The target is the endoribonuclease YbeY from Hyphobacterium.

Target sequence: MTPSFDLIVDAENWPPEDELLRVGGQAISSSLATLGLESSDAFCLLFTDDAEMQALNTQFRDKPSATNVLAFPAAASDAGFLGDIALGQETVFREAKEKSIPVIHHIAHLVVHGFLHLQGYDHQTEAEAEQMESLERLALQNMGIADPYEGDQQ

Starting minibinder: MSRSEFLSAMGEVMRQFLRGVKNAKNIEEFTNLGFRLVMRFLRLIRLMKKNGLDVEEARERLYTFMKILAKLKPEFRALQARERERER

Co-folded model of the target and the binder:
């Protein structure tokens, strides 16, 4: 357990908590390194199910759908805290199967993705999407995780 | 910690949220504070489960707080509109 983040697991089929702690911590550390940043700020990771993700998305984003990851930056008054990231189990597992990758690698990718959103990155344009994808690839490479876009037929 | 102490800690989380909301400048900050409140409640409920405590009352409080958050949201949309008027 690292002192820099809290872990909440409230769905049954996620990988073991010690693996989630390791991959979550590595994803954040690698993302900071990729961005050239140093931080001891805290963050929180929630590993939940699609039903809870839909409830959170509806309550806080006014969108009545489930999603794979949600990120909520800390308020300015909350010094020492980066924000919260939540992942939905069924969608994450389905996507990993569709991509033919280990679920733990997909989790790492989505935590990196959520962290980049906490840092203000977005993907509303093609240029923004390419930038985020490039940073995600670098962060995963620093974790020793294969480029999730390698071998794309596209 | 006893169940009563966990429920008291939930009250402290709510008070921290209300203090933070007073300084929120827009709907996005309000939303992020609300989400953090929910995350802190879920953490307390998880700790109660780890200690073998019944969590039904804590879950009921979480649902109550989510209803409170929904009622406060229109007030913060009005704040956001007021900020836009000052910028024009």
């Amino acid at each position: 357990m690292t002192p820099s983040f809290d872990l909440i697991v409230d769905a049954e089929n996620w990988p073991p908590e010690d693996e989630l702690l390791r991959v979550g911590g590595q994803a954040i550390s690698s993302s900071l390194a990729t961005l050239g940043l140093e931080s001891s700020d805290a963050f929180c990771l929630l590993f939940t199910d699609d039903a809870e993700m839909q409830a959170l998305n509806t309550q806080f984003r006014d969108k009545p759908s489930a999603t794979n990851v949600l990120a909520f930056p800390a308020a300015a008054s909350d010094a020492g805290f980066l924000g919260d990231i939540a992942l939905g189990q069924e969608t994450v597992f389905r996507e990993a199967k569709e991509k033919s990758i280990p679920v733990i690698h997909h989790i790492a990718h989505l935590v990196v993705h959520g962290f980049l959103h906490l840092q203000g990155y977005d993907h509303q344009t093609e240029a923004e999407a390419e930038q985020m994808e490039s940073l995600e690839r670098l962060a995963l490479q620093n974790m020793g995780i294969a480029d999730p876009y390698e071998g794309d037929q596209q | 910690m006893s169940r009563s102490e966990f429920l008291s800690a939930m009250g402290e989380v709510m008070r921290q949220f209300l203090r933070g909301v007073k300084n929120a400048k827009n709907i996005e900050e309000f939303t992020n504070l609300g989400f953090r409140l929910v995350m802190r409640f879920l953490r307390l409920i998880r700790l109660m489960k780890k200690n073998g405590l019944d969590v039904e009352e804590a879950r009921e409080r979480l649902y109550t707080f989510m209803k409170i958050l929904a009622k406060l949201k229109p007030e913060f949309r009005a704040l956001q509109a007021r900020e836009r008027e000052r910028e024009r």

All structures here are computed predictions, and each outcome is an assessment of the modelled interface rather than a measurement.

Design 1 makes the substitutions R36H and R46Y in the binder's second helix, and computed binding goes up sharply. Arg46 forms a salt bridge with target Glu17 and reaches Leu7 and Ile8. Tyr46 hydrogen bonds to Glu17 while laying its ring along the target strand at Leu7, Ile8 and Val9. His36 trades a salt bridge with target Asp78 for hydrogen bonds to Asp78 and Asp84, staying against Phe81. Both rings combine a packing surface with a polar group, which plausibly suits these mixed patches, though their contributions cannot be separated. This design becomes the parent.

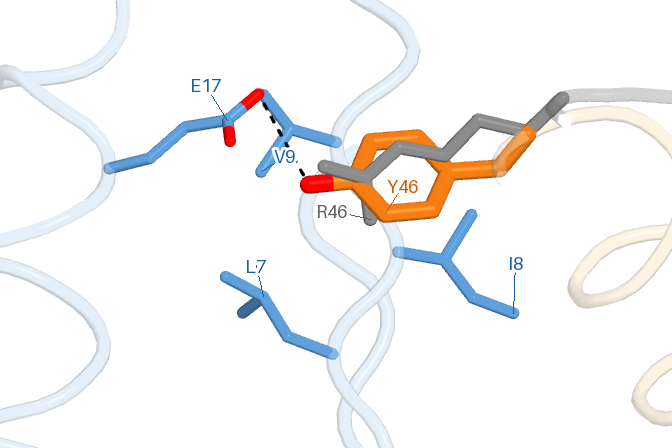
R46Y, with the old side chain in gray, the new one in orange, and target Leu7, Ile8, Val9 and Glu17 in blue. These views use one predicted model apiece and draw its polar contacts as dashes; a bond that most other predictions lack is treated as absent in the text.

Design 2 introduces F35S and M66L and is expected to be a much weaker binder than the parent. The binder's Phe35 lies among target Leu56, Phe60, Phe72 and Asp84, a largely hydrophobic site. Serine retains only the contacts with the phenylalanines, and on the third helix Leu66 just grazes target Gln59, against which Met66 rests. Lost packing is the likely cost, and the parent stays.

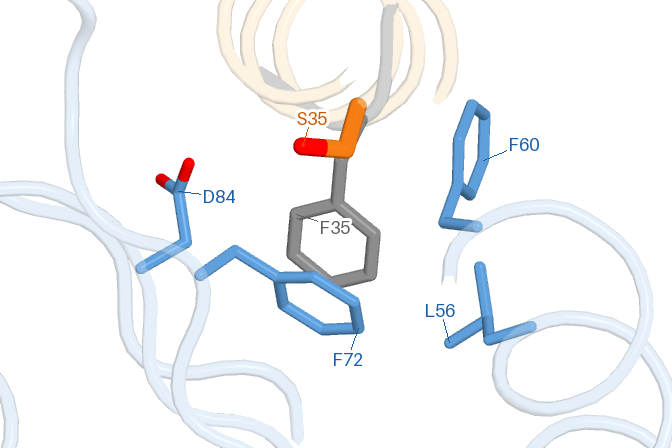
F35S beside target Leu56, Phe60, Phe72 and Asp84.

With L42Q and K50A, design 3 ranks far lower. The binder's Leu42 only brushes target Ile8 and Leu46, and glutamine adds a hydrogen bond to target Glu52, but it also places a polar amide near hydrophobic side chains. Ala50 gives up the salt bridge between Lys50 and target Glu17. Either change could outweigh the new bond, and neither is kept.

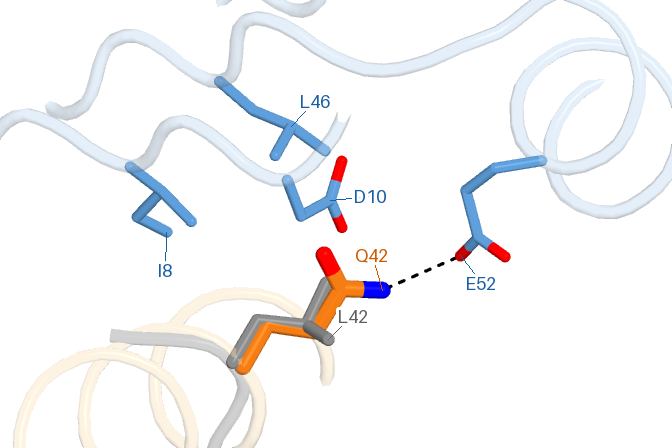
L42Q near target Ile8, Asp10, Leu46 and Glu52.

Design 4 carries F35L and R77K, and predicted binding is reduced. Leu35 still meets target Phe60 and Phe72 but no longer reaches Leu56 or Asp84, suggesting that hydrophobicity alone does not replace the ring. Lys77, though still positive, loses the salt bridge that Arg77 makes with target Asp62. Extra contacts by the binder's His36 do not make up the difference.

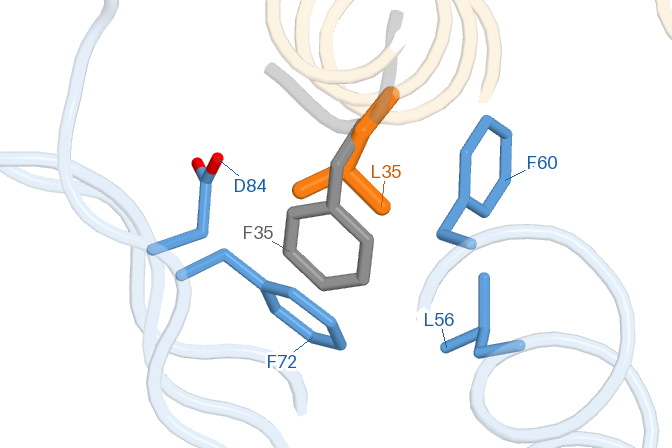
F35L with target Leu56, Phe60, Phe72 and Asp84.

In design 5, L42F and K73R leave predicted binding essentially unchanged. Phe42 turns leucine's marginal contact into packing against target Ile8, Asp10, Leu46 and Glu52, and the binder's Lys49 gains a salt bridge to Asp10. Arg73 preserves lysine's salt bridge with target Asp62 but drops its hydrogen bond to the Gln59 backbone. Gains and losses may cancel, and the parent is retained.

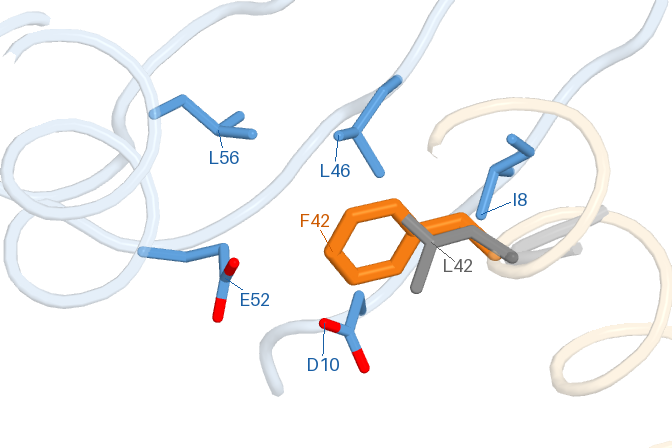
L42F among target Ile8, Asp10, Leu46, Glu52 and Leu56.

Design 6 pairs L42F with L69I and is more likely to bind, by the model. Phe42 again fills the space that leucine hardly reaches, while Ile69 rests on target Phe60 just as Leu69 does. Nearby, the binder's Lys49 and Arg59 gain salt bridges to target Asp10, and its Tyr63 hydrogen bonds to Glu52. The larger ring may help seat this region, but since L42F brings no net gain in design 5, its partner substitution evidently matters too. Both changes pass into the new parent.

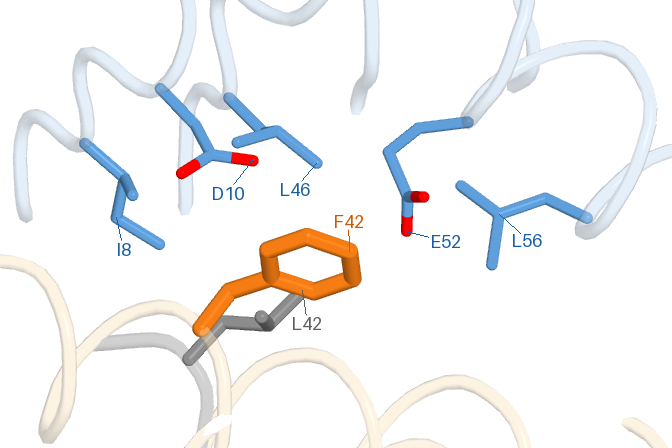
L42F, with target Ile8, Asp10, Leu46, Glu52 and Leu56 around it.

Design 7 tries F35M and K73R, and computed binding goes down. Met35 reaches target Leu56, Phe60 and Phe72 but loses Asp84, and the binder's Thr31 slips away from Phe72. Arg73 maintains the salt bridge to target Asp62. A flexible methionine probably fills this site less well than a flat, rigid ring, although the effect of K73R cannot be excluded.

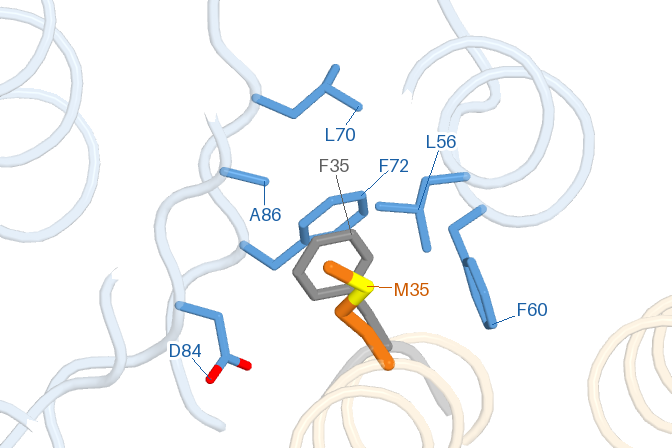
F35M amid target Leu56, Phe60, Leu70, Phe72, Asp84 and Ala86.

F35D and K50L make design 8 far less likely to bind, by the model. The binder cannot be placed reliably, so there are no new contacts to interpret. Judging from the parent, Asp35 would bring a negative charge into a hydrophobic site already bordered by target Asp84, and Leu50 could not maintain the salt bridge to target Glu17.

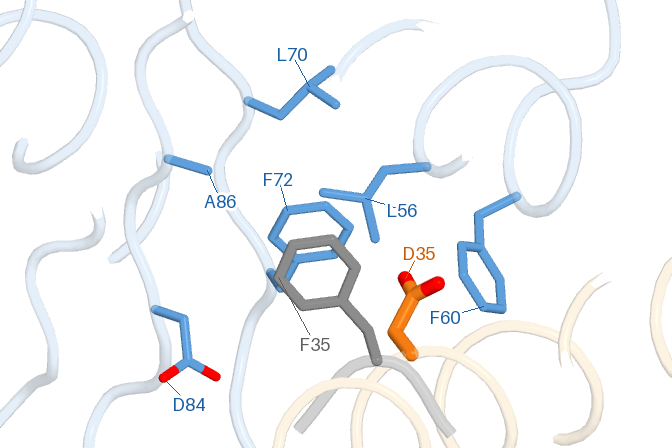
F35D and target Leu56, Phe60, Leu70, Phe72, Asp84 and Ala86.

Design 9, with M39N and K73N, ranks far below the parent, and its position on the target is also uncertain. In the parent, the binder's Met39 lies against target Leu46 and Asp84, and Lys73 pairs with target Asp62. Asparagine would make the first position polar and remove the charge from the second, and either might unsettle the interface.

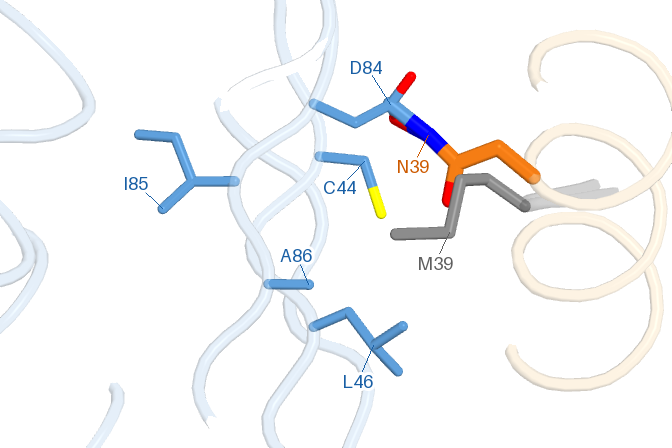
M39N near target Cys44, Leu46, Asp84, Ile85 and Ala86.

Design 10 combines M39N with F42Y, and predicted binding is greatly reduced. Asn39 hydrogen bonds to target Asp84 but loses methionine's contact with Leu46. Tyr42 stays against target Ile8, Asp10 and Leu46 and now hydrogen bonds to Glu52. Polar groups must shed water to enter an interface, and these bonds may not repay that cost. The poor showing of both Asn39 designs casts suspicion on that residue without clearing the tyrosine.

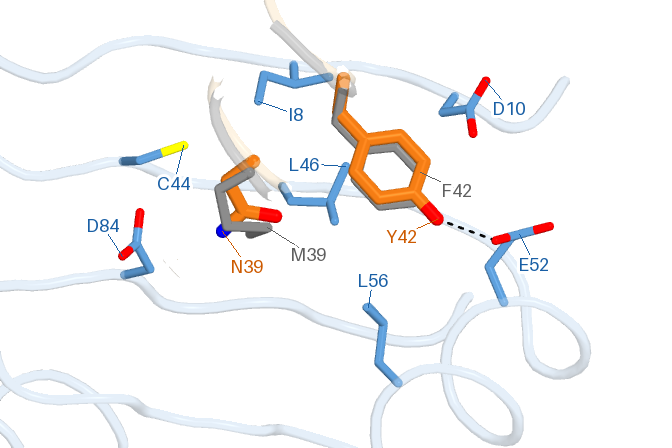
F42Y and M39N with target Ile8, Asp10, Cys44, Leu46, Glu52, Leu56 and Asp84.

Design 11 makes R15E and K49R and ranks about level with the parent, which stays. Position 15, in the binder's first helix, has no lasting contact with the target with either charge. Arg49 keeps lysine's salt bridge to target Asp10 and adds a hydrogen bond to the Val9 backbone, while the binder's Tyr46 loses touch with Leu7. Either positive side chain appears able to serve Asp10.

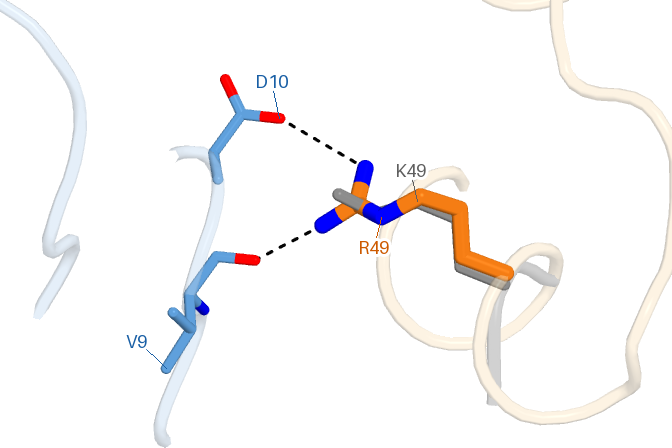
K49R next to target Val9 and Asp10.

Computed binding falls steeply in design 12, which carries M39E and R77Y. No dependable bound arrangement emerges, leaving only the parent's contacts as a guide. Glu39 would put a negative charge where methionine touches target Leu46 and Asp84, risking both burial and repulsion. Tyr77 would forfeit arginine's salt bridge with target Asp62.

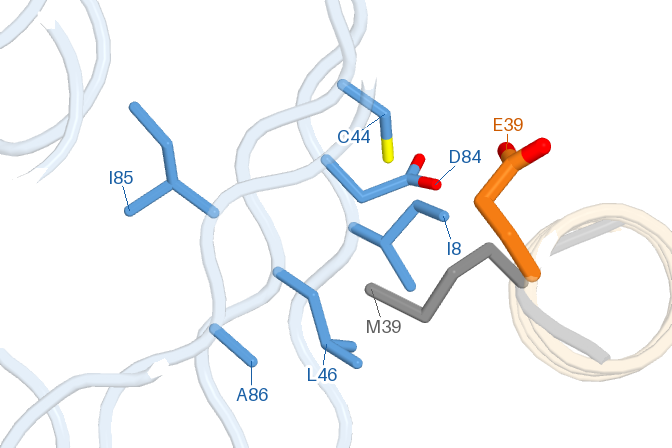
M39E near target Ile8, Cys44, Leu46, Asp84, Ile85 and Ala86.

Design 13 introduces G34L and Y46M and is expected to be a far weaker binder, with no trustworthy placement on the target. The binder's Gly34 just skims target Phe60 in the parent, so leucine might crowd that spot. Met46 lacks both the ring that covers the target's Leu7 to Val9 strand and the hydroxyl that bonds to Glu17. Which change matters more is unresolved.

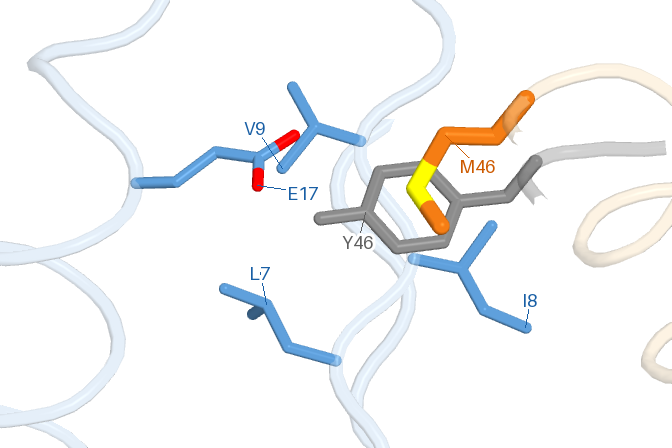
Y46M alongside target Leu7, Ile8, Val9 and Glu17.

With F42L and R43Y in design 14, predicted binding is about the same, and the parent is kept. Leu42 makes only glancing contact where phenylalanine sits snugly, and the binder's Arg59 and Tyr63 lose their links to target Asp10 and Glu52. Tyr43 still lies against target Asp6 and Ile8, but without arginine's salt bridge to Asp6 or hydrogen bond to the Leu7 backbone. The binder's Leu33 does gain target Ala75, yet the contacts do not explain why these losses cost so little.

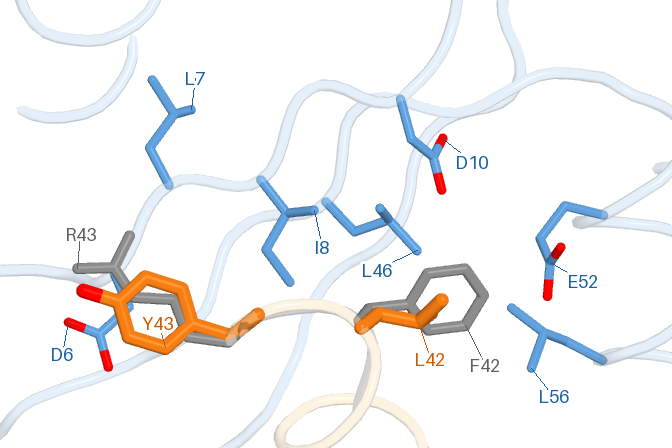
F42L and R43Y with target Asp6, Leu7, Ile8, Asp10, Leu46, Glu52 and Leu56.

Design 15, bearing Y46A and R59K, ranks much lower. Ala46 scarcely reaches target Ile8 and Val9 and loses Leu7 and Glu17 altogether. Lys59 does not sustain arginine's salt bridge to target Asp10, and the binder's Arg43 lets go of the Leu7 backbone. Together with designs 1 and 13, this suggests that tyrosine is valuable at position 46, though it is never changed alone.

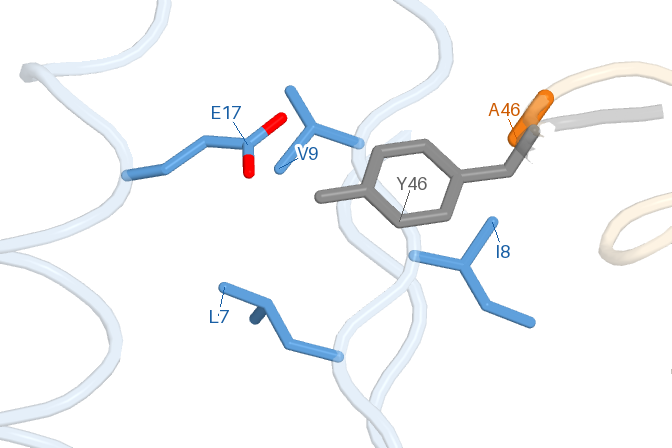
Y46A beside target Leu7, Ile8, Val9 and Glu17.

Design 16 makes M39V and K49R, and predicted binding is improved. Val39 stays against target Asp84 and meets Cys44 in place of Leu46. Arg49 holds the salt bridge to target Asp10, and the binder's Arg59 gains one to Glu52, although Phe42 loses target Ile8 and both Arg43 and Tyr46 lose Leu7. Since K49R accompanies no net change in design 11, valine is the likelier source of the gain. Unlike asparagine or glutamate, it keeps the position nonpolar, and its compact shape may fit better than methionine. This design becomes the parent.

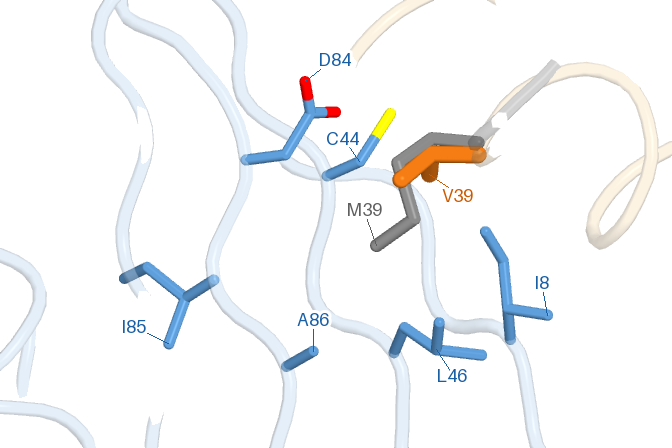
M39V among target Ile8, Cys44, Leu46, Asp84, Ile85 and Ala86.

In design 17, T31I and H36W bring computed binding down. Ile31 touches target Phe60 and Phe72 just as threonine does. Trp36 loses histidine's hydrogen bond to target Asp84 and its contact with Phe81, perhaps because the larger ring cannot settle in the same place. The binder's Arg40 picks up a salt bridge to Asp84, but Met66 leaves target Gln59. The parent stands.

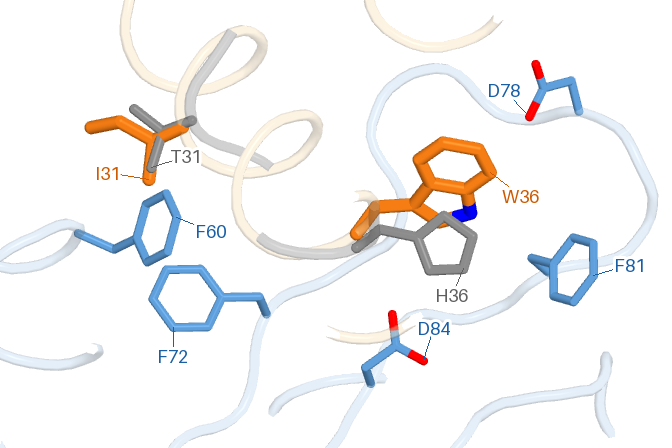
H36W and T31I with target Phe60, Phe72, Asp78, Phe81 and Asp84.

The best overall is design 16, which carries R36H, M39V, L42F, R46Y, K49R and L69I. It ranks far above the starting binder, and its interface is predicted with confidence.

Final sequence: MSRSEFLSAMGEVMRQFLRGVKNAKNIEEFTNLGFHLVVRFFRLIYLMRKNGLDVEEARERLYTFMKIIAKLKPEFRALQARERERER

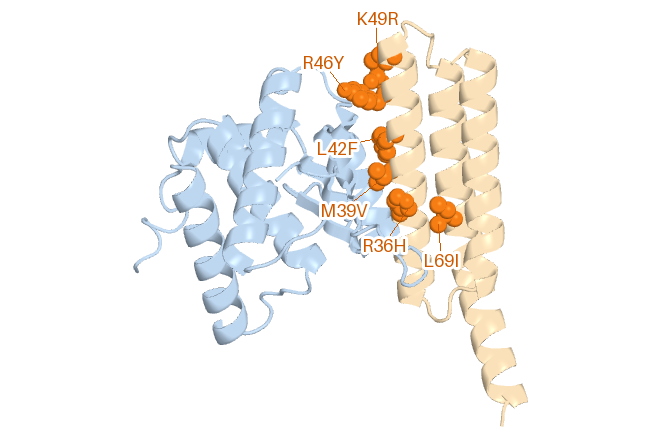
The final complex, with the target in pale blue, the binder in pale orange and side chains that differ from the start as orange spheres.

The predictions favor a binder whose second helix covers the target's hydrophobic patches and pairs with the acidic residues around them. Phenylalanine is preferred at binder position 35, against target Leu56, Phe60, Leu70 and Phe72, with the binder's Thr31, Val38 and Ile69 also gathered around Phe60. Position 39 favors a nonpolar side chain, best valine, beside target Cys44. Position 42 suits a hydrophobic residue near target Leu46, with phenylalanine making fuller contact than leucine. Tyrosine at 46 covers the target strand and bonds to Glu17, while histidine at 36 bonds to target Asp84.

Around this core, the predictions favor positive side chains at binder positions 49 and 59 for target Asp10, with Arg59 also reaching Glu52, and at 50 for Glu17. Arg43 pairs with target Asp6 but appears more replaceable. Because every substitution is tested with a partner, these preferences remain inferences. The changes to avoid, by the model, are replacing the rings at 35 or 46, putting polar or acidic groups at 35 or 39, crowding position 36, and giving up hydrophobic contact for the sake of a hydrogen bond.